# Side-chain swaps in a minibinder for a head-tail joining protein

The target is a head-tail joining protein from Herbaspirillum.

Target sequence: MKLAEDLTTFFRDFGENAHWQPSTGGQALDVLVIFDNPDDLVLGDQLLVQNTSTIMYVTGSLPGLAEEEVLTINGVQWRVQQPPKAVEDGKLTVAQIIEA

Starting binder sequence: GEEERKEMERVIGIAFNFVIKKQKRKFQRKVKGLSKKTRKRLLKKPNKKLDELGAVDPSQFKNIEEIHRYFFAQLKEIEEEFLKEVEEEKKLQ

Predicted complex (target, then binder):
């Protein structure tokens, strides 16, 4: 069973397009990411406003994505706040982003 | 082999739990603007069902396709029931 094919189906069902024009130039990329925007988060009985969002993507699908790079998701520009981090198995990568 | 299956279960579990977290936030947004008491009441059941979904042992499934079908179907059912209850609540305003 191929993990990459299973993840492709997963990201098709639950993902959103991230458009990335690398700051170094070259070809722009369009990659499906799981985008978690917590601006309207309610935690317990309080409304919490957070100014950061998170994306999760297949490791290597945004090669060279790094701190300060800018992504467009749903027409909004987002800046990567910290170096993206591969999660447990190295197959998925998570990045913290903030509206640019 | 068995090692490949265990790696697959861990990776897919991480991805599913990320989607569950996102779904909980989506539900929170749907009740934004309702009173604190009403939001808490409307979110209790769907959040419990999402927690139960995230705790499902993937080893009970024959293959990844079964896991995907189950997860997708459960998310859809939970969301449909939640949205129906939210719609009913908005009619009472």
């Amino acid at each position: 069973m191929k993990l990459a094919e299973d993840l492709t189906t997963f990201f098709r069902d639950f993902g959103e397009n991230a458009h990335w024009q690398p700051s170094t130039g070259g070809q722009a990329l369009d990659v499906l990411v799981i985008f978690d925007n917590p601006d309207d988060l309610v935690l317990g009985d309080q409304l919490l406003v957070q100014n950061t969002s998170t994306i999760m993507y297949v490791t290597g699908s945004l090669p060279g994505l790094a701190e300060e790079e800018v992504l467009t998701i749903n027409g909004v520009q987002w800046r990567v706040q910290q170096p993206p981090k591969a999660v447990e198995d190295g197959k998925l990568t998570v990045a913290q982003i903030i509206e640019a | 082999g068995e090692e490949e299956r265990k790696e697959m279960e861990r990776v897919i579990g991480i991805a599913f739990n990320f989607v569950i977290k996102k779904q909980k936030r989506k539900f929170q947004r749907k009740v934004k603007g309702l009173s604190k008491k009403t939001r808490k009441r409307l979110l209790k059941k769907p959040n419990k069902k999402l927690d139960e979904l995230g705790a499902v042992d993937p080893s009970q499934f024959k293959n990844i396709e079964e896991i995907h079908r189950y997860f997708f179907a459960q998310l859809k059912e939970i969301e449909e029931e939640f949205l129906k209850e939210v719609e009913e609540e908005k009619k009472l305003q």

All structures and binding effects here are computed predictions, not experimental measurements.

## K36E

Would K36E, in the binder's second helix, hurt its hold on the target?

Result: No, the model predicts no real effect. The lysine lies against target D45, while glutamate finds no lasting partner. That contact seems dispensable, and the starting binder remains the working design.

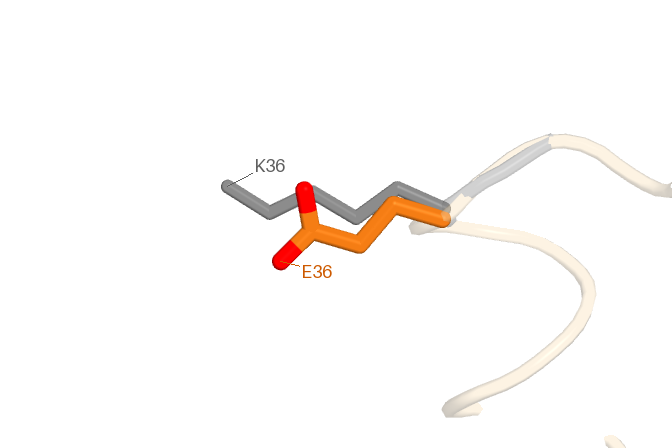
K36E, with the old binder laid onto the new pose and no target residue near enough to draw; close-ups show old side chains in gray, new ones in orange and target residues in blue. In every panel, a dashed line is a polar contact in that particular model; a bond that most other predictions lack is treated as absent in the text.

## Q28E

How would Q28E, in the binder's first helix, change engagement?

Result: Predicted engagement is about the same. Glutamate gives up glutamine's contact with target L41. Elsewhere, binder K22 gains target D36 and binder H68 gains target F14, while binder V11 loses target D89. These changes may offset one another, and the swap is dropped.

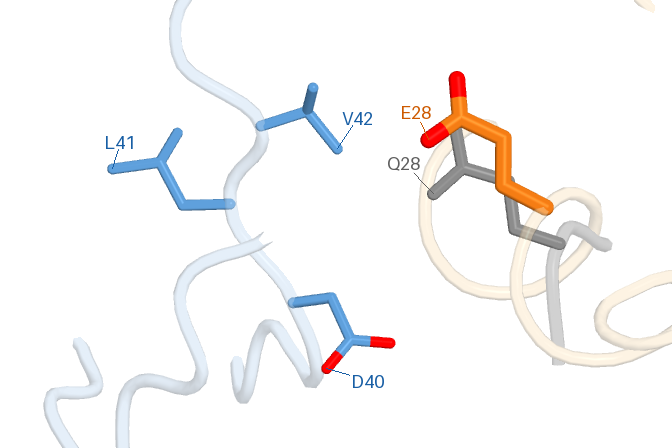
Q28E beside target D40, L41 and V42.

## R39K

True or false: R39K, in the binder's second helix, would outperform the working design.

Result: False, the two are predicted to tie. Arginine only grazes target V42 and D45, so probably little is lost when lysine holds neither. Binder V11 also slips off target L3. We keep arginine.

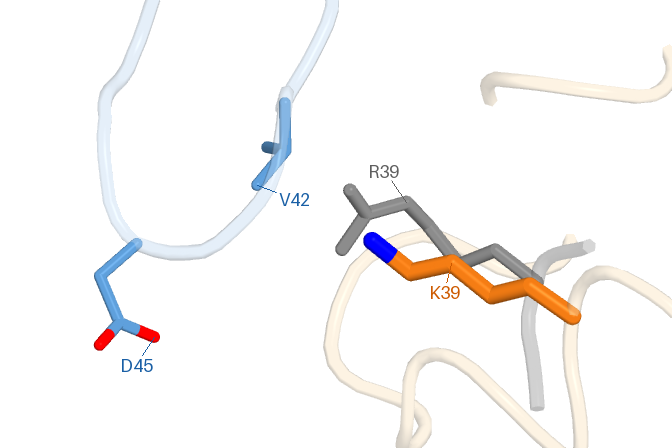
R39K with target V42 and D45.

## A15H

Does A15H, in the binder's first helix, tighten or loosen the modelled complex?

Result: It loosens the modelled complex. Alanine's methyl group rests against target F10, and a rigid, polar ring may fit poorly there. This design cannot be placed reliably on the target, so no new contacts confirm that idea. Alanine stays.

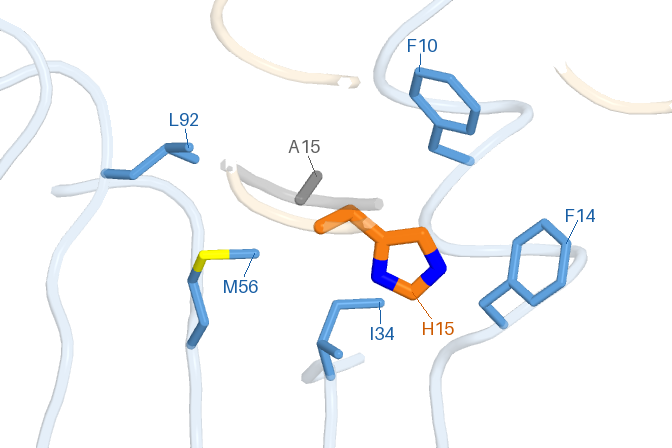
A15H among target F10, F14, I34, M56 and L92.

## K36R

Would K36R hurt how the binder sticks?

Result: No, it is expected to make little difference. Arginine preserves the positive charge but not the contact with target D45. Since glutamate also ties, charge seems unimportant at this second-helix position. We keep lysine.

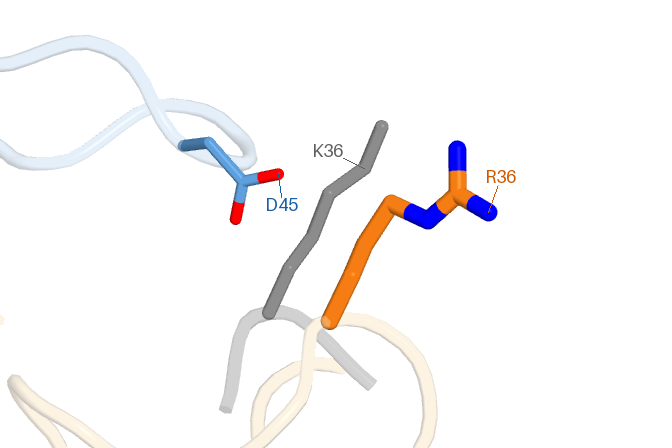
K36R near target D45.

## A15E

How would A15E change the binder's engagement?

Result: It leaves predicted engagement essentially unchanged. Glutamate still touches target F10, but sits near the like charge of target D6, and the pose shifts. Binder V11 loses target D89, K91 and L92, while binder I14 gains target M56 and E88, and binder F18 gains target F10. Perhaps flexible glutamate permits a rearrangement that histidine does not. The swap is set aside.

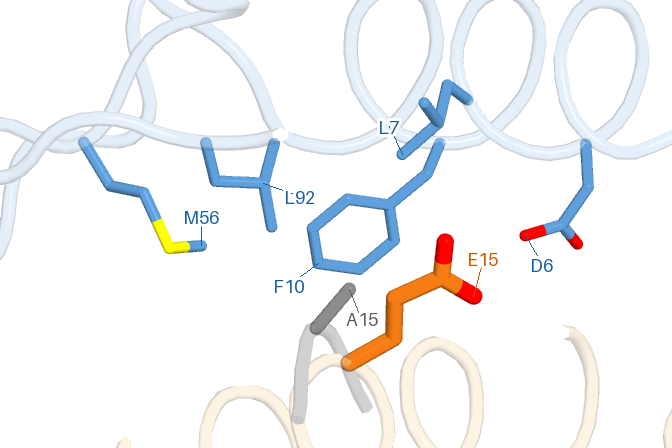
A15E among target D6, L7, F10, M56 and L92.

## S59T

True or false: S59T, in a binder loop, would beat the working design.

Result: False, the prediction is a tie. Neither serine nor threonine has a steady target partner. Binder M8 picks up target D6, and binder R25 hydrogen-bonds to target Q50, without evident benefit. Serine remains.

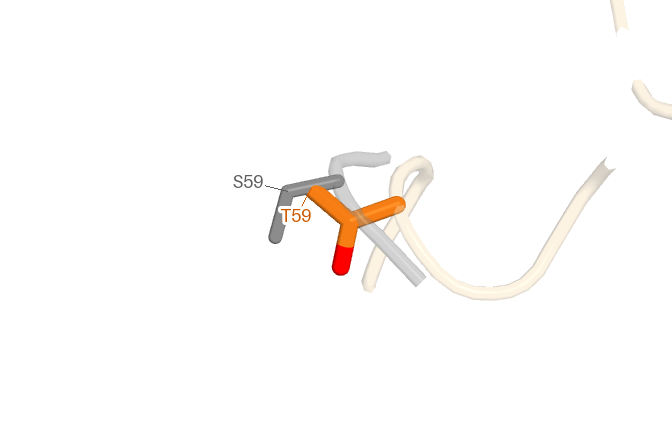
S59T, with no target residue close enough to draw.

## F72L

Does F72L, in the binder's third helix, tighten or loosen the complex?

Result: Neither; modelled binding is about the same. Leucine meets target D13 and F14 just as phenylalanine does, suggesting that a nonpolar side chain suffices without a ring. We keep phenylalanine.

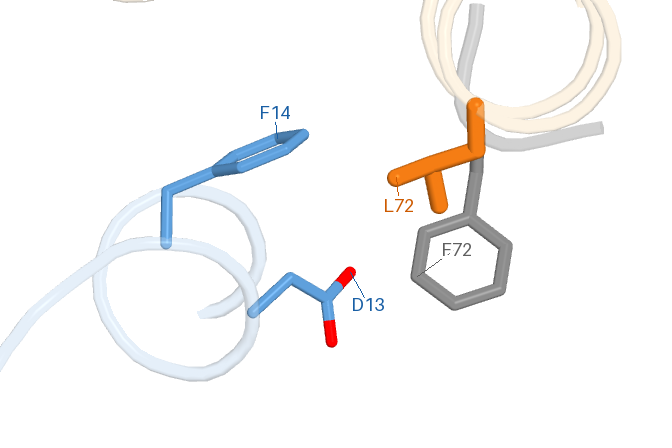
F72L beside target D13 and F14.

## F18D

Would F18D, in the binder's first helix, hurt its grip?

Result: Yes, it is predicted to hurt. Phenylalanine covers target I34, D36, T54 and M56. Aspartate plausibly sacrifices nonpolar packing and brings a like charge toward target D36, although its pose is too uncertain to confirm this. The swap is rejected.

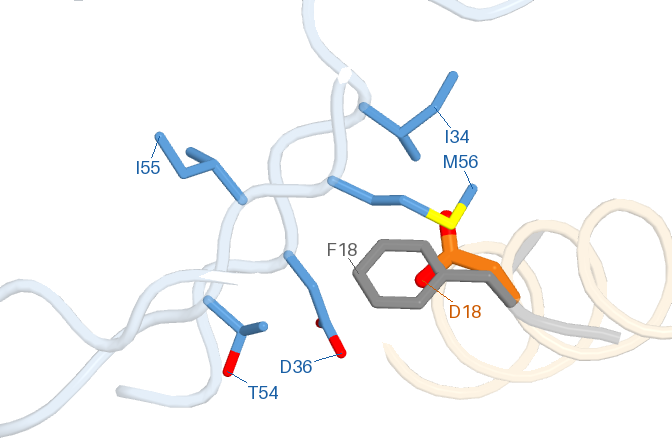
F18D laid onto the earlier design's pose, with target I34, D36, T54, I55 and M56.

## K32A

How would K32A, in a binder loop, change engagement?

Result: Computed engagement holds level. Lysine merely brushes target D40, whereas alanine settles against target L43, and binder K22 gains target D36. This looks like a trade of minor contacts, and lysine stays.

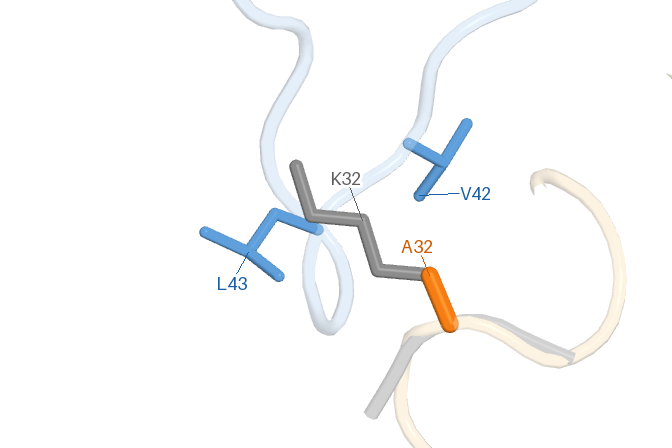
K32A near target V42 and L43, with the old binder laid onto the new pose.

## H68N

True or false: H68N, in the binder's third helix, would outperform the working design.

Result: True, it is predicted to bind far better. Histidine leans on target F10, while asparagine hydrogen-bonds to target D13 and nestles against both D13 and F14. Binder M8, I12 and K22 also gain target D6, F10 and D36, respectively. The smaller amide probably supplies a well-placed polar partner while letting the helices seat better. H68N enters the working design.

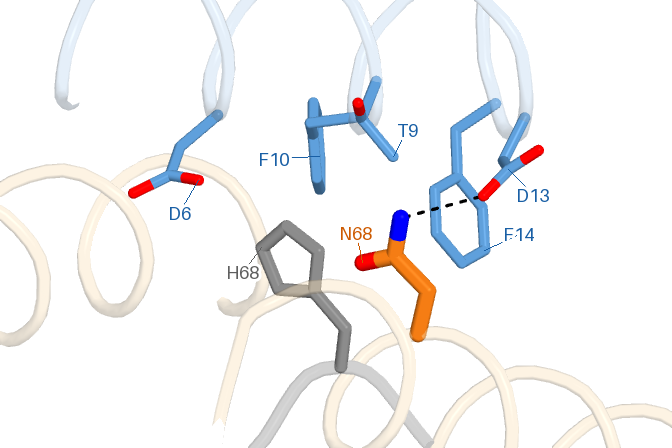
H68N with target D6, T9, F10, D13 and F14.

## K21Y

Does K21Y, in the binder's first helix, tighten or loosen the complex?

Result: Neither; the model finds no real change. Both side chains only skim target D36, so the ring apparently finds little to cover. The working design keeps lysine.

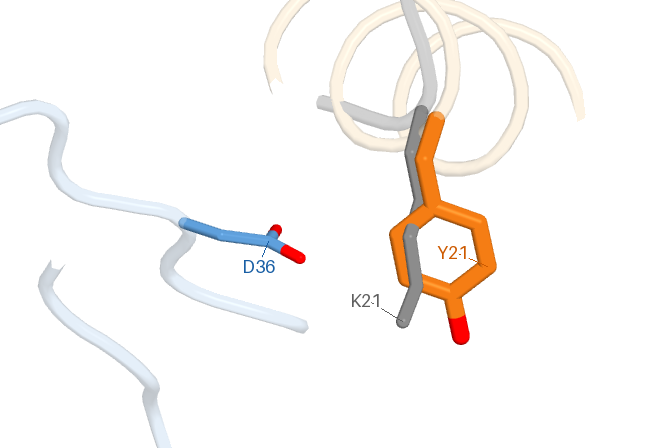
K21Y near target D36.

## I64L

Would I64L, in the binder's third helix, hurt binding?

Result: Yes, the predicted loss is large. Isoleucine contacts target D6 and T9, but leucine retains only D6, and binder I14 loses target L92. These side chains are isomers, so the likely cause is shape: branching next to the backbone may suit this surface better. We keep isoleucine.

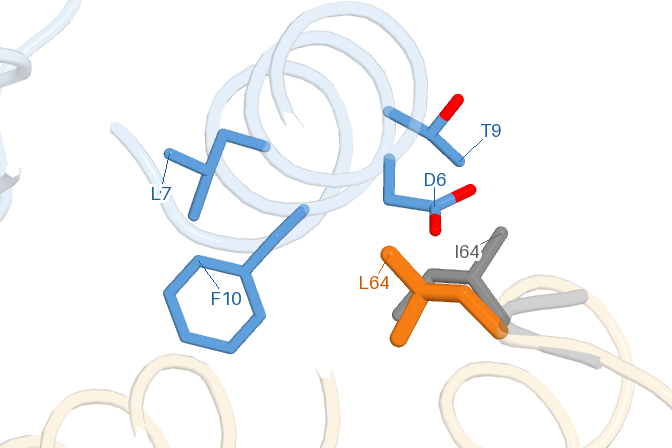
I64L beside target D6, L7, T9 and F10.

## F16M

How would F16M, in the binder's first helix, change engagement?

Result: It strengthens predicted engagement. Both side chains touch target F10 and F14, so their partners alone do not explain the gain. Flexible methionine may fit those rings more comfortably, and binder N68 now reaches target F10 too. F16M joins H68N in the working design.

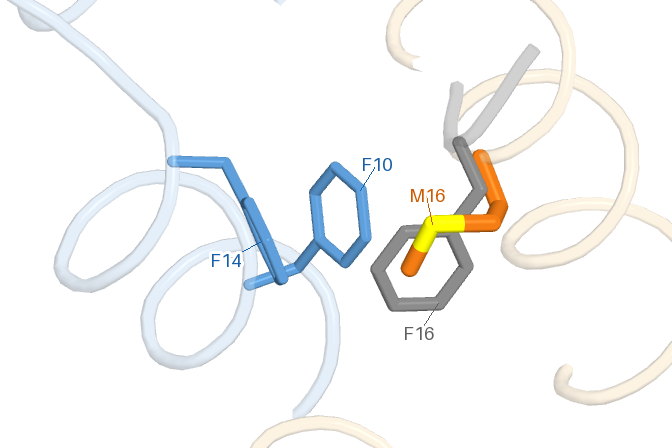
F16M with target F10 and F14.

## R29V

True or false: R29V, in the binder's first helix, would surpass the working design.

Result: False, the two are expected to tie. Arginine forms a salt bridge with target D36, hydrogen-bonds to the backbone of target N37 and touches target P38. Valine simply rests on target D39. Those polar links may barely repay the cost of shedding water. Arginine is retained.

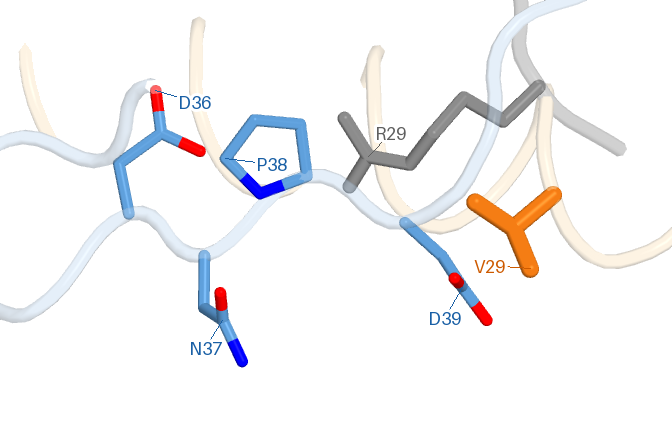
R29V along target D36, N37, P38 and D39.

## R25H

Does R25H, in the binder's first helix, tighten or loosen the complex?

Result: It tightens the modelled complex. Arginine's salt bridge to target D36 gives way to a hydrogen bond, and histidine also lies against target P38. Binder K32 gains a salt bridge with target D39, while binder N68 loses target F10. The compact ring may let the binder fit this target loop more closely. R25H is carried forward.

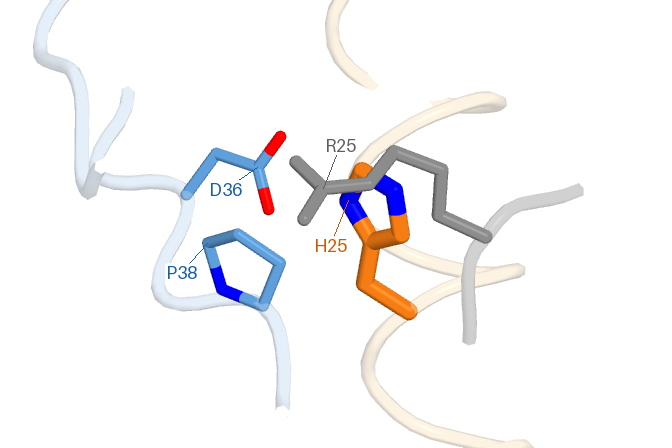
R25H beside target D36 and P38.

## What does this target want from a binder?

The best design carries F16M/R25H/H68N. It is predicted to bind far better than the start, with a confidently modelled interface.

Final binder sequence: GEEERKEMERVIGIAMNFVIKKQKHKFQRKVKGLSKKTRKRLLKKPNKKLDELGAVDPSQFKNIEEINRYFFAQLKEIEEEFLKEVEEEKKLQ

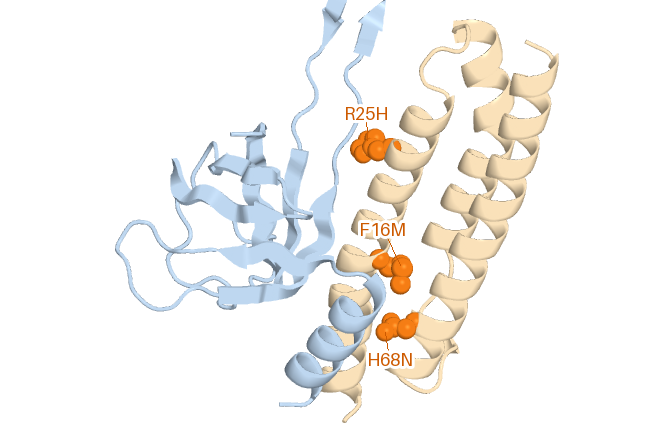
The whole final complex, with the target pale blue, the binder pale orange and the F16M/R25H/H68N side chains as orange spheres.

The predictions favor a nonpolar face on the binder's first helix. Binder V11 meets target L3, L7 and L92; binder I12, A15, M16 and V19 gather around target F10; and binder F18 covers target I34 and M56. Alanine suits position 15, methionine beats phenylalanine at 16, and a large hydrophobic group suits 18. On the third helix, the model favors isoleucine at 64 and accepts phenylalanine or leucine at 72.

Around this core, it favors compact hydrogen-bonding partners for the target's acids: binder N68 for target D13, and binder H25 for target D36. Binder E7, R10, K22 and E65 form salt bridges with target K91, D89, E16 and R12, respectively, though no swap tests their value.

The predictions argue against histidine at binder position 15, aspartate at 18 and especially leucine at 64. The swaps tried at 21, 28, 29, 32, 36, 39 and 59 make little predicted difference.